# Shaping a minibinder against a Crp/Fnr family regulator

The target is a Crp/Fnr family transcriptional regulator from Pseudomonadota, possibly a single domain of it. Its site is mostly helical, with a largely nonpolar surface bordered by basic side chains.

Target sequence: MNPNPISADERRLLKRLRALGPAERETLLAFADFLAARAEPSSRPPAVAREPRPVPRPEQESVVGAIKRLSQSYDMLERDVLLHETSALMSAHVLQGRSAHAVIDELEALFARHYHDYRARIAAQD

Starting binder, 88 residues: NSSASSSSSRLLQALIKLIVQQLWEIFDAIAEEEEEEEEEEEDAALAGLDELEREIESEAKRADLSPEQRRNYEQALRIIRYVKRELR

Modelled complex:
Amino acid sequence: MNPNPISADERRLLKRLRALGPAERETLLAFADFLAARAEPSSRPPAVAREPRPVPRPEQESVVGAIKRLSQSYDMLERDVLLHETSALMSAHVLQGRSAHAVIDELEALFARHYHDYRARIAAQD
Amino acid sequence: NSSASSSSSRLLQALIKLIVQQLWEIFDAIAEEEEEEEEEEEDAALAGLDELEREIESEAKRADLSPEQRRNYEQALRIIRYVKRELR
């Protein structure tokens, strides 16, 4: 079961909403409704591809550390499209004994491929 | 080609996917903690991984498991324990 991926801004908003008491939550929702009602039809979010954040690859890095770094860098990618291959690479390292370095190289290639596909999808949206 | 139609292979894949999803939840909590300076969210996210571990340990003790299913649960536990060591 994979929930729909949400953006970093959406995750932050949900965290704040969950931390609020009932009265503050109602206030936040009322303000969001107010802003949504005022939104102009031409003020849609831009259809511009987001760039990966530059996060330096450490000299020594675990597979877990690499997944963290790549997920931070490519935060625009939907996690459900990455889940199967990321899980297989974790298994390759932990259960099959493949080196961290080789698995991390494959993780980088995986994220880069999905970013390329993301760019192509954004480019196809006029 | 490993036995792609094995129900046991699909069980292990599903367990590993749950582990990776928990790992992503932990990374989200860490990022929010650094931004918000809230230690309690990281603890709650780590508790999700601990709960998954306990659920798998409980499933691994069932008497009606095939040997293959037991092996899959044990392999999933190896991955959870590896991840926990890397996260501290």
């Amino acid at each position: 079961m994979n929930p729909n991926p949400i953006s970093a801004d959406e995750r932050r908003l949900l965290k704040r909403l969950r931390a609020l008491g009932p009265a503050e939550r109602e206030t936040l929702l009322a303000f969001a409704d107010f802003l949504a009602a005022r939104a102009e039809p031409s003020s849609r979010p831009p259809a511009v591809a987001r760039e990966p954040r530059p996060v330096p690859r450490p000299e020594q890095e675990s597979v877990v550390g690499a997944i963290k770094r790549l997920s931070q860098s490519y935060d625009m990618l939907e996690r459900d499209v990455l889940l199967h291959e990321t899980s297989a690479l974790m298994s390759a390292h932990v259960l099959q004994g493949r080196s961290a370095h080789a698995v991390i190289d494959e993780l980088e290639a995986l994220f880069a491929r999905h970013y390329h596909d993301y760019r192509a999808r954004i480019a196809a949206q006029d | 080609n490993s036995s792609a139609s094995s129900s046991s292979s699909r069980l292990l894949q599903a367990l590993i996917k749950l582990i990776v999803q928990q790992l992503w939840e932990i990374f989200d909590a860490i990022a929010e903690e650094e931004e918000e300076e809230e230690e309690e969210e990281e603890d709650a996210a780590l508790a999700g991984l601990d709960e998954l571990e306990r659920e798998i340990e409980s499933e691994a003790k069932r008497a009606d498991l095939s040997p293959e299913q037991r092996r899959n649960y044990e392999q999933a536990l190896r991955i959870i324990r590896y991840v926990k060591r890397e996260l501290r």

The binder meets the site mainly through its helices 1 and 3. All structures and binding effects here are model predictions, and experiments might show otherwise. Substitutions are always in the binder, and each mutant is built on and compared with the current lead, the best design up to that point.

## The acidic end of helix 1

What does E36->T do at the end of helix 1?

Prediction: The mutant is far more likely to bind, by the model, and becomes the current lead. E36 forms a salt bridge with target R16, whereas threonine has no lasting contact. The contacts do not explain the gain, but this ion pair appears dispensable.

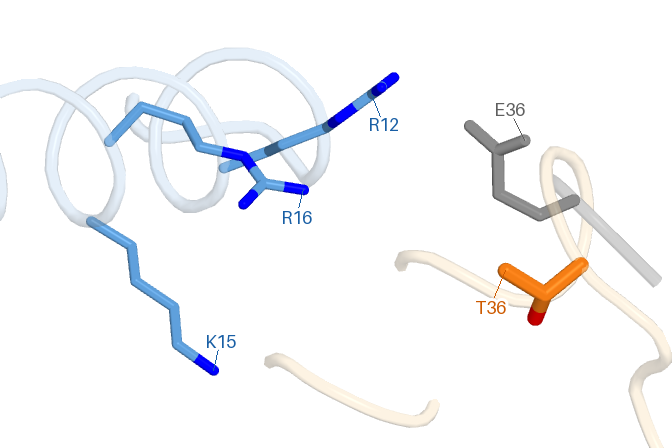
E36->T near target R12, K15 and R16, with the old side chain gray, the new one orange and target residues blue. In every panel, a dashed line is a polar contact in that particular model; a bond that most other predictions lack is treated as absent in the text.

## The contact faces of helices 1 and 3

How does Q21->F/W24->F/E32->Q/E35->W fare in helix 1?

Prediction: It is computed to be neutral and is not kept. The binder shifts, and F24 trades tryptophan's hydrogen bond to target S71 for added packing on target I67, T86 and F111. F21 only grazes target L83, where glutamine packed, and Q32 and W35 make no stable contact. Gains and losses may cancel.

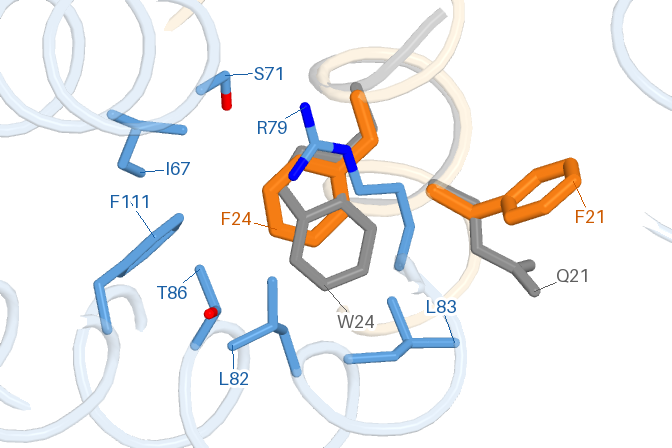
W24->F and Q21->F near target I67, S71, L83 and F111, with the old binder overlaid on the new pose.

What about S7->A/R10->L/K17->I/I79->V, spanning both helices?

Prediction: The model finds binding about equally likely, so the lead stands. Positions 7 and 10 stay off the target. I17 keeps lysine's packing on target L83 but cannot hydrogen-bond to target H84. The shorter V79 loses target M90 while holding V94 and L95, and new packing elsewhere, including binder I16 on target S91, may compensate.

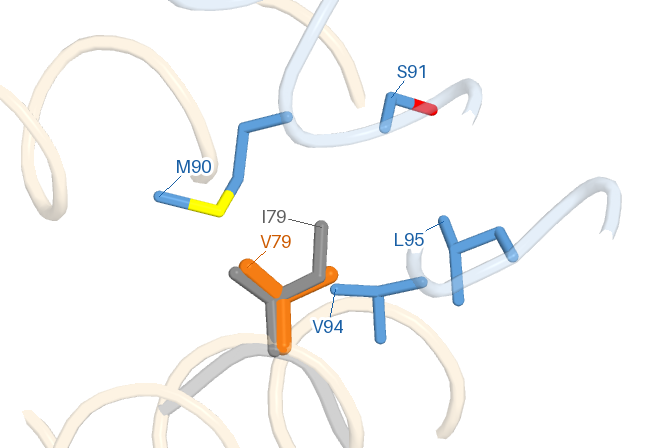
I79->V beside target M90, V94 and L95.

Does Q13->M/D28->H/A31->I/R78->M change the picture?

Prediction: The set is computed to make little difference and is dropped. M13 packs on target H84 and A88, I31 reaches target Q72, and M78 lies against target L95 as arginine did. H28 gives up aspartate's salt bridge to target R79. The extra nonpolar contact brings no net benefit in this combination.

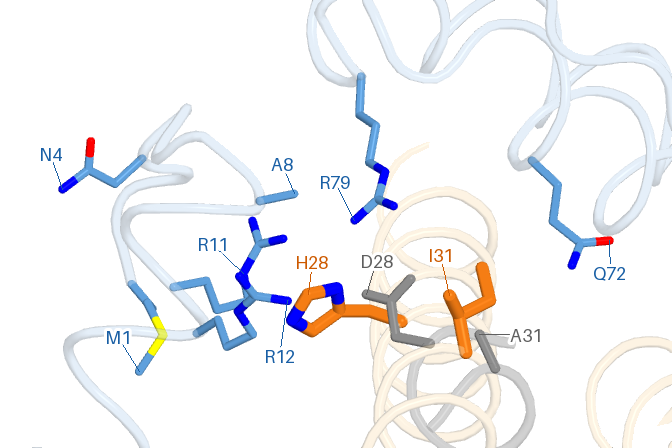
D28->H and A31->I near target R11, Q72 and R79.

What follows from Q21->M/W24->T/E32->Y/V83->K?

Prediction: This mutant is far less likely to bind, by the model, which cannot place it reliably. Threonine is probably too small to replace the ring of W24 against target R79, L82 and L83. Lysine also puts a charge where V83 packed on target M90. Either could be costly, but no substitution is tested alone.

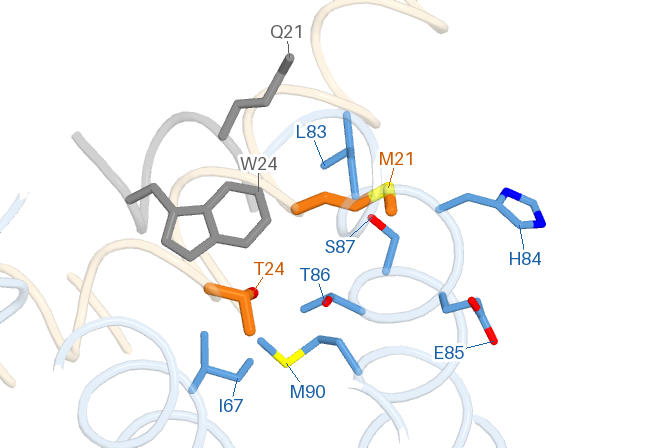
W24->T and Q21->M near target I67, L83 and T86, with the mutant overlaid on the earlier pose.

Where does K17->E/I30->E/I79->V/V83->I lead?

Prediction: It is computed to be favorable, and all four substitutions pass into the current lead. E30 forms a salt bridge with target K68, which isoleucine only brushed. E17 keeps the hydrogen bond to target H84, and binder Q13 now bonds there too. In helix 3, V79 again loses target M90, while I83 still covers it. The added polar pairing is a plausible cause, though credit cannot be divided.

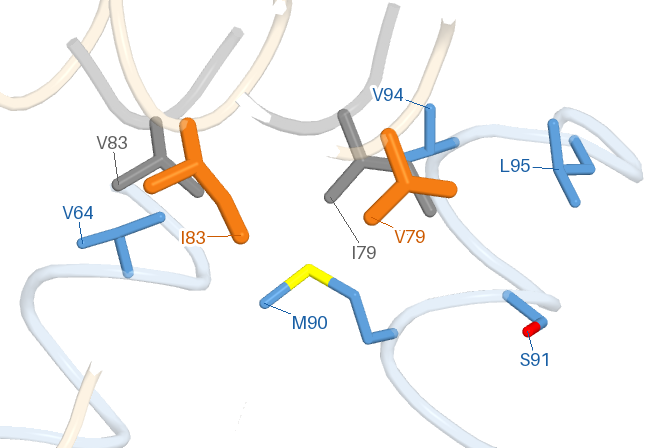
I79->V and V83->I beside target M90, V94 and L95.

How does the model judge E30->R/E32->D/Y82->G/E86->M?

Prediction: The combination is computed to be strongly unfavorable. The binder adopts a different pose, without the salt bridges from positions 30 and 32 to target K68 and R16. Glycine in helix 3 removes tyrosine's packing on target V64, M90, H93 and V94 and its hydrogen bond to H93. M86 covers part of that surface, apparently without making up the loss.

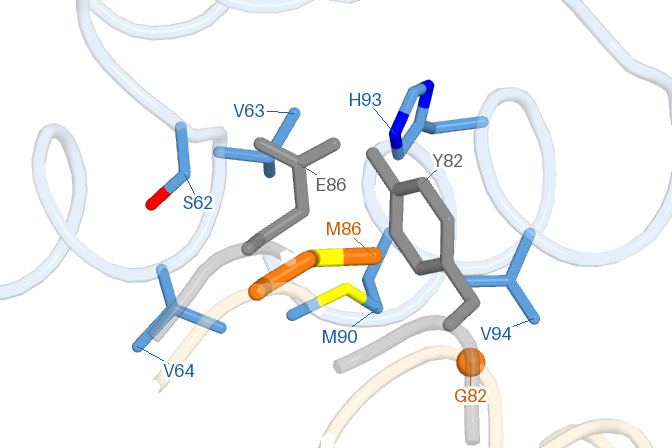
E86->M and Y82->G near target V64, M90 and H93, with the old binder overlaid on the new pose.

What happens with W24->F/E35->R/E37->G/G48->A, running from helix 1 through the loop into helix 2?

Prediction: The mutant is more likely to bind, by the model, and takes over as the current lead. F24 gives up the bond to target S71 but adds packing on target I67 and T86, which may suit this mostly nonpolar patch. R35 loses glutamate's salt bridge to target R12, and G37 and A48 make no lasting contact. F24 appeared earlier without a net gain, so it cannot take sole credit.

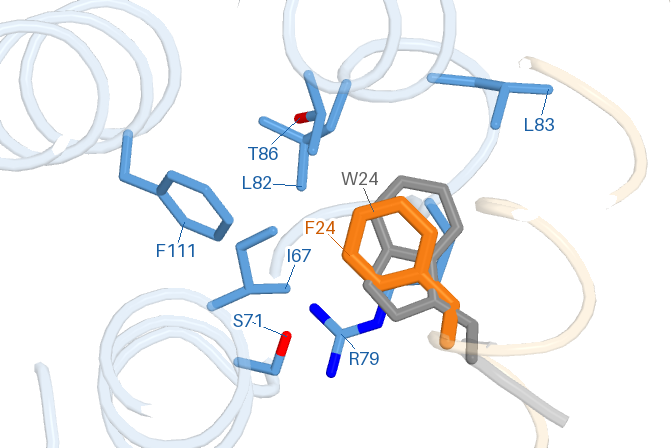
W24->F among target I67, R79, L82, L83 and T86.

And D28->E/R35->K/E41->R/Y82->Q, spread over three helices?

Prediction: By the model, binding becomes much less likely. Q82 retains only target V94 from tyrosine's broad footprint, and E28 loses the salt bridge to target R79. K35 and R41 stay clear of the target. The binder shifts, and its Q13 and E17 let go of target H84. Both mutants lacking Y82 fare badly, suggesting that the ring matters, though each carries other changes.

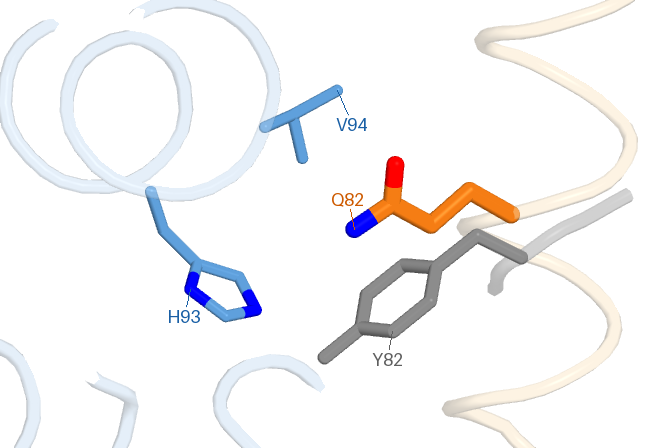
Y82->Q beside target H93 and V94, with the old binder overlaid on the new pose.

## Helix 1 and the start of helix 2

Does L12->M/F27->L/E30->H/E32->Q matter in helix 1?

Prediction: It is computed to be roughly neutral, leaving the lead in place. L27 packs on target I67 and K68 as phenylalanine does, so an aliphatic side chain seems adequate here. M12, like leucine, only skims target L95. H30 loses the salt bridge to target K68, and Q32 leaves target R12, at no evident overall cost.

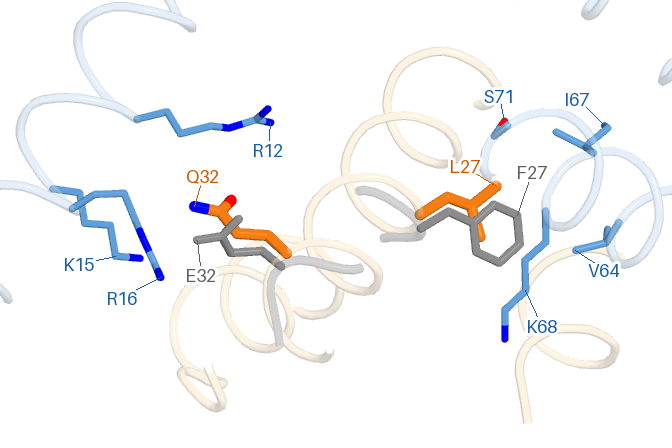
F27->L and E32->Q near target R12, I67 and K68.

What does E41->Q do alone in helix 2?

Prediction: The mutant is about as likely to bind, by the model, and is not kept. E41 has only a marginal contact with target K15 and glutamine has none that persists, so the charge probably contributes little.

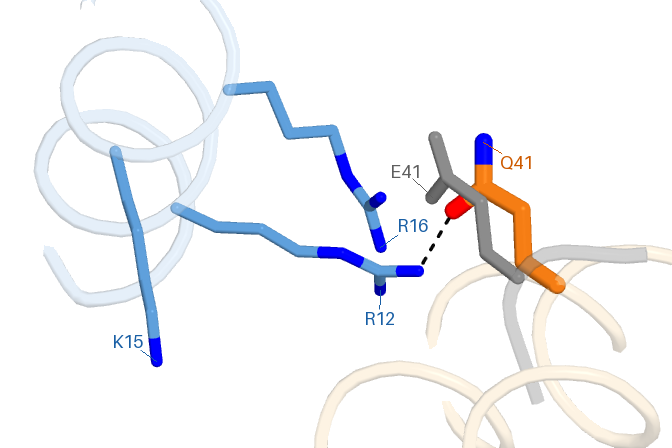
E41->Q near target R12, K15 and R16.

And E41->F at the same position?

Prediction: This too is computed to be neutral, and E41 stays. The ring finds no stable partner on the target, consistent with a position at the fringe of the interface.

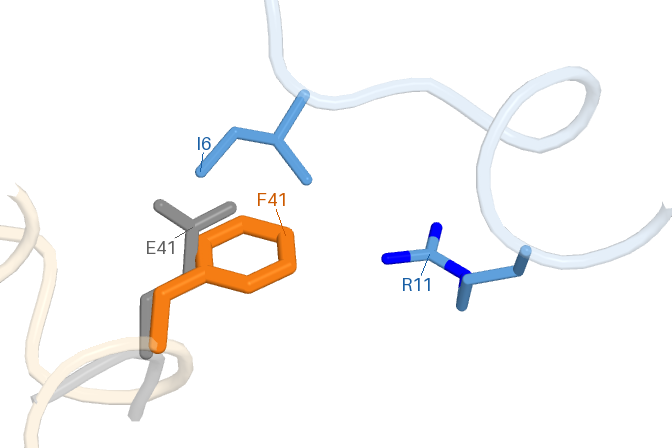
E41->F with target I6 and R11, the old binder overlaid on the new pose.

How does I16->V fare in helix 1?

Prediction: The model sees no real change in the likelihood of binding, and I16 remains. Valine still packs on target S87, and binder L12 settles against target L95. Isoleucine's extra carbon seems unnecessary.

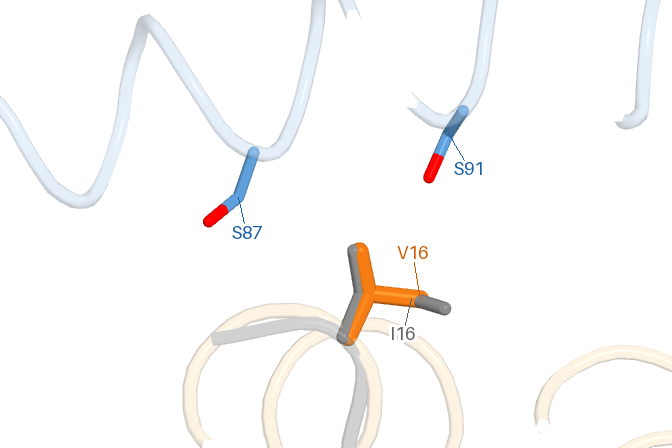
I16->V beside target S87 and S91.

What comes of E17->G/L23->I/F27->E/R35->Y?

Prediction: The set is computed to be highly unfavorable, with no dependable placement on the target. E27 puts a charge where phenylalanine packed on target I67 and K68. G17 removes the side chain that met target L83 and H84, and may loosen helix 1. These are likelier causes than the conservative I23 or the outlying Y35, though none is isolated.

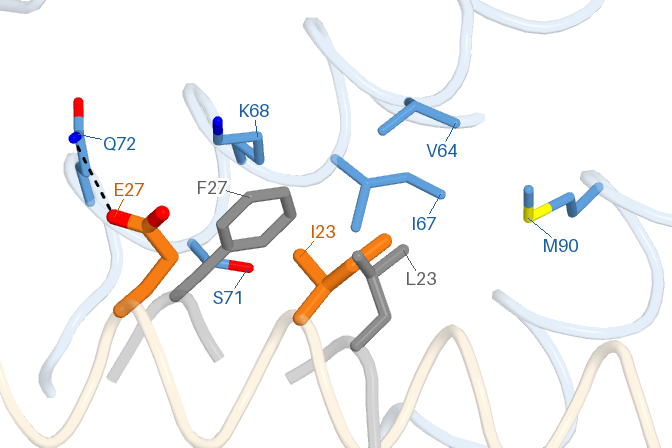
F27->E and L23->I near target V64, I67 and K68.

What does the charge reversal D28->K do?

Prediction: Binding is about equally likely, by the model, and the lead is unchanged. Lysine loses the salt bridge to target R79, and binder F24 slips off target L82. This single substitution suggests that the ion pair adds little.

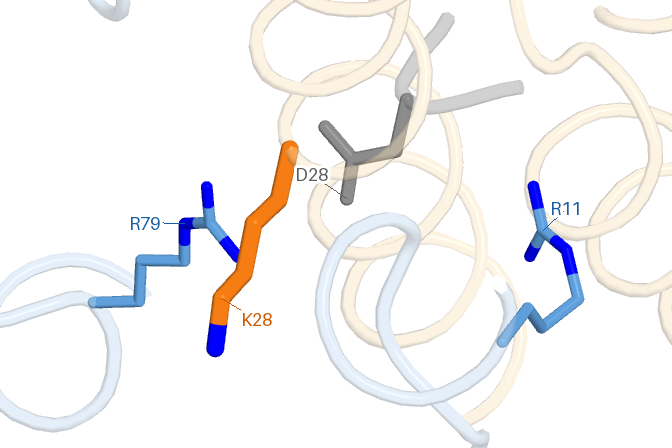
D28->K near target R11 and R79.

How does L23->F/E30->A/R35->I/L87->Y compare?

Prediction: It is computed to be unfavorable and is set aside. F23 extends leucine's packing from target I67 to V64 and M90, I35 reaches target I6, and Y87 merely grazes target V64, as leucine did. A30 loses the bridge to target K68, while binder Q13 stops packing on target H84 and binder E86 loses its bond to target S62. The larger ring may disturb the fit, but that remains an inference.

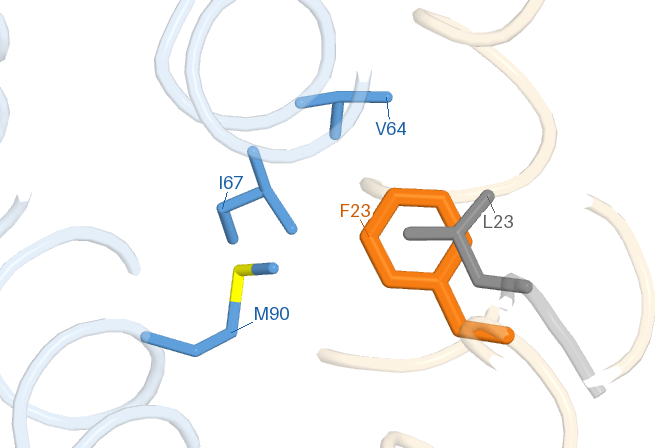
L23->F beside target V64, I67 and M90.

## The whole interface

The best design carries K17->E/W24->F/I30->E/E35->R/E36->T/E37->G/G48->A/I79->V/V83->I. By the model, it is far more likely to bind than the starting binder, and its interface is predicted with confidence.

Final sequence: NSSASSSSSRLLQALIELIVQQLFEIFDAEAEEERTGEEEEEDAALAALDELEREIESEAKRADLSPEQRRNYEQALRVIRYIKRELR

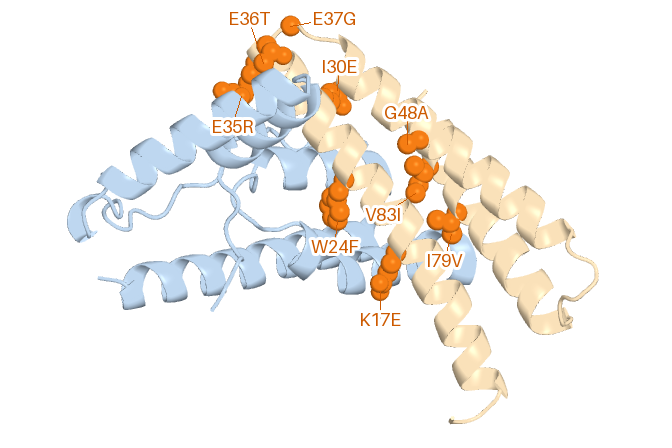
The final complex, with the target pale blue, the binder pale orange and side chains that differ from the start as orange spheres.

What does this target want from a binder?

The predictions favor a nonpolar face on helix 1: I16 or V16 against target S87, V20 and L23 alongside, an aromatic ring at 24 against target I67, L82, L83 and T86, and phenylalanine or leucine at 27. On helix 3 they favor Y82 across target V64, M90, H93 and V94, supported by aliphatic side chains at 79 and 83.

Polar contacts line the rim. Binder Q13 and E17 meet target H84, E30 meets target K68, and E86 meets target S62. Salt bridges are not automatically valuable: the one from position 28 is expendable, and threonine at 36 is strongly preferred to the glutamate that formed one.

The predictions argue against small side chains at 24, losing the ring at 82, and charges at 27 or 83, with the caveat that each was tried only alongside other substitutions.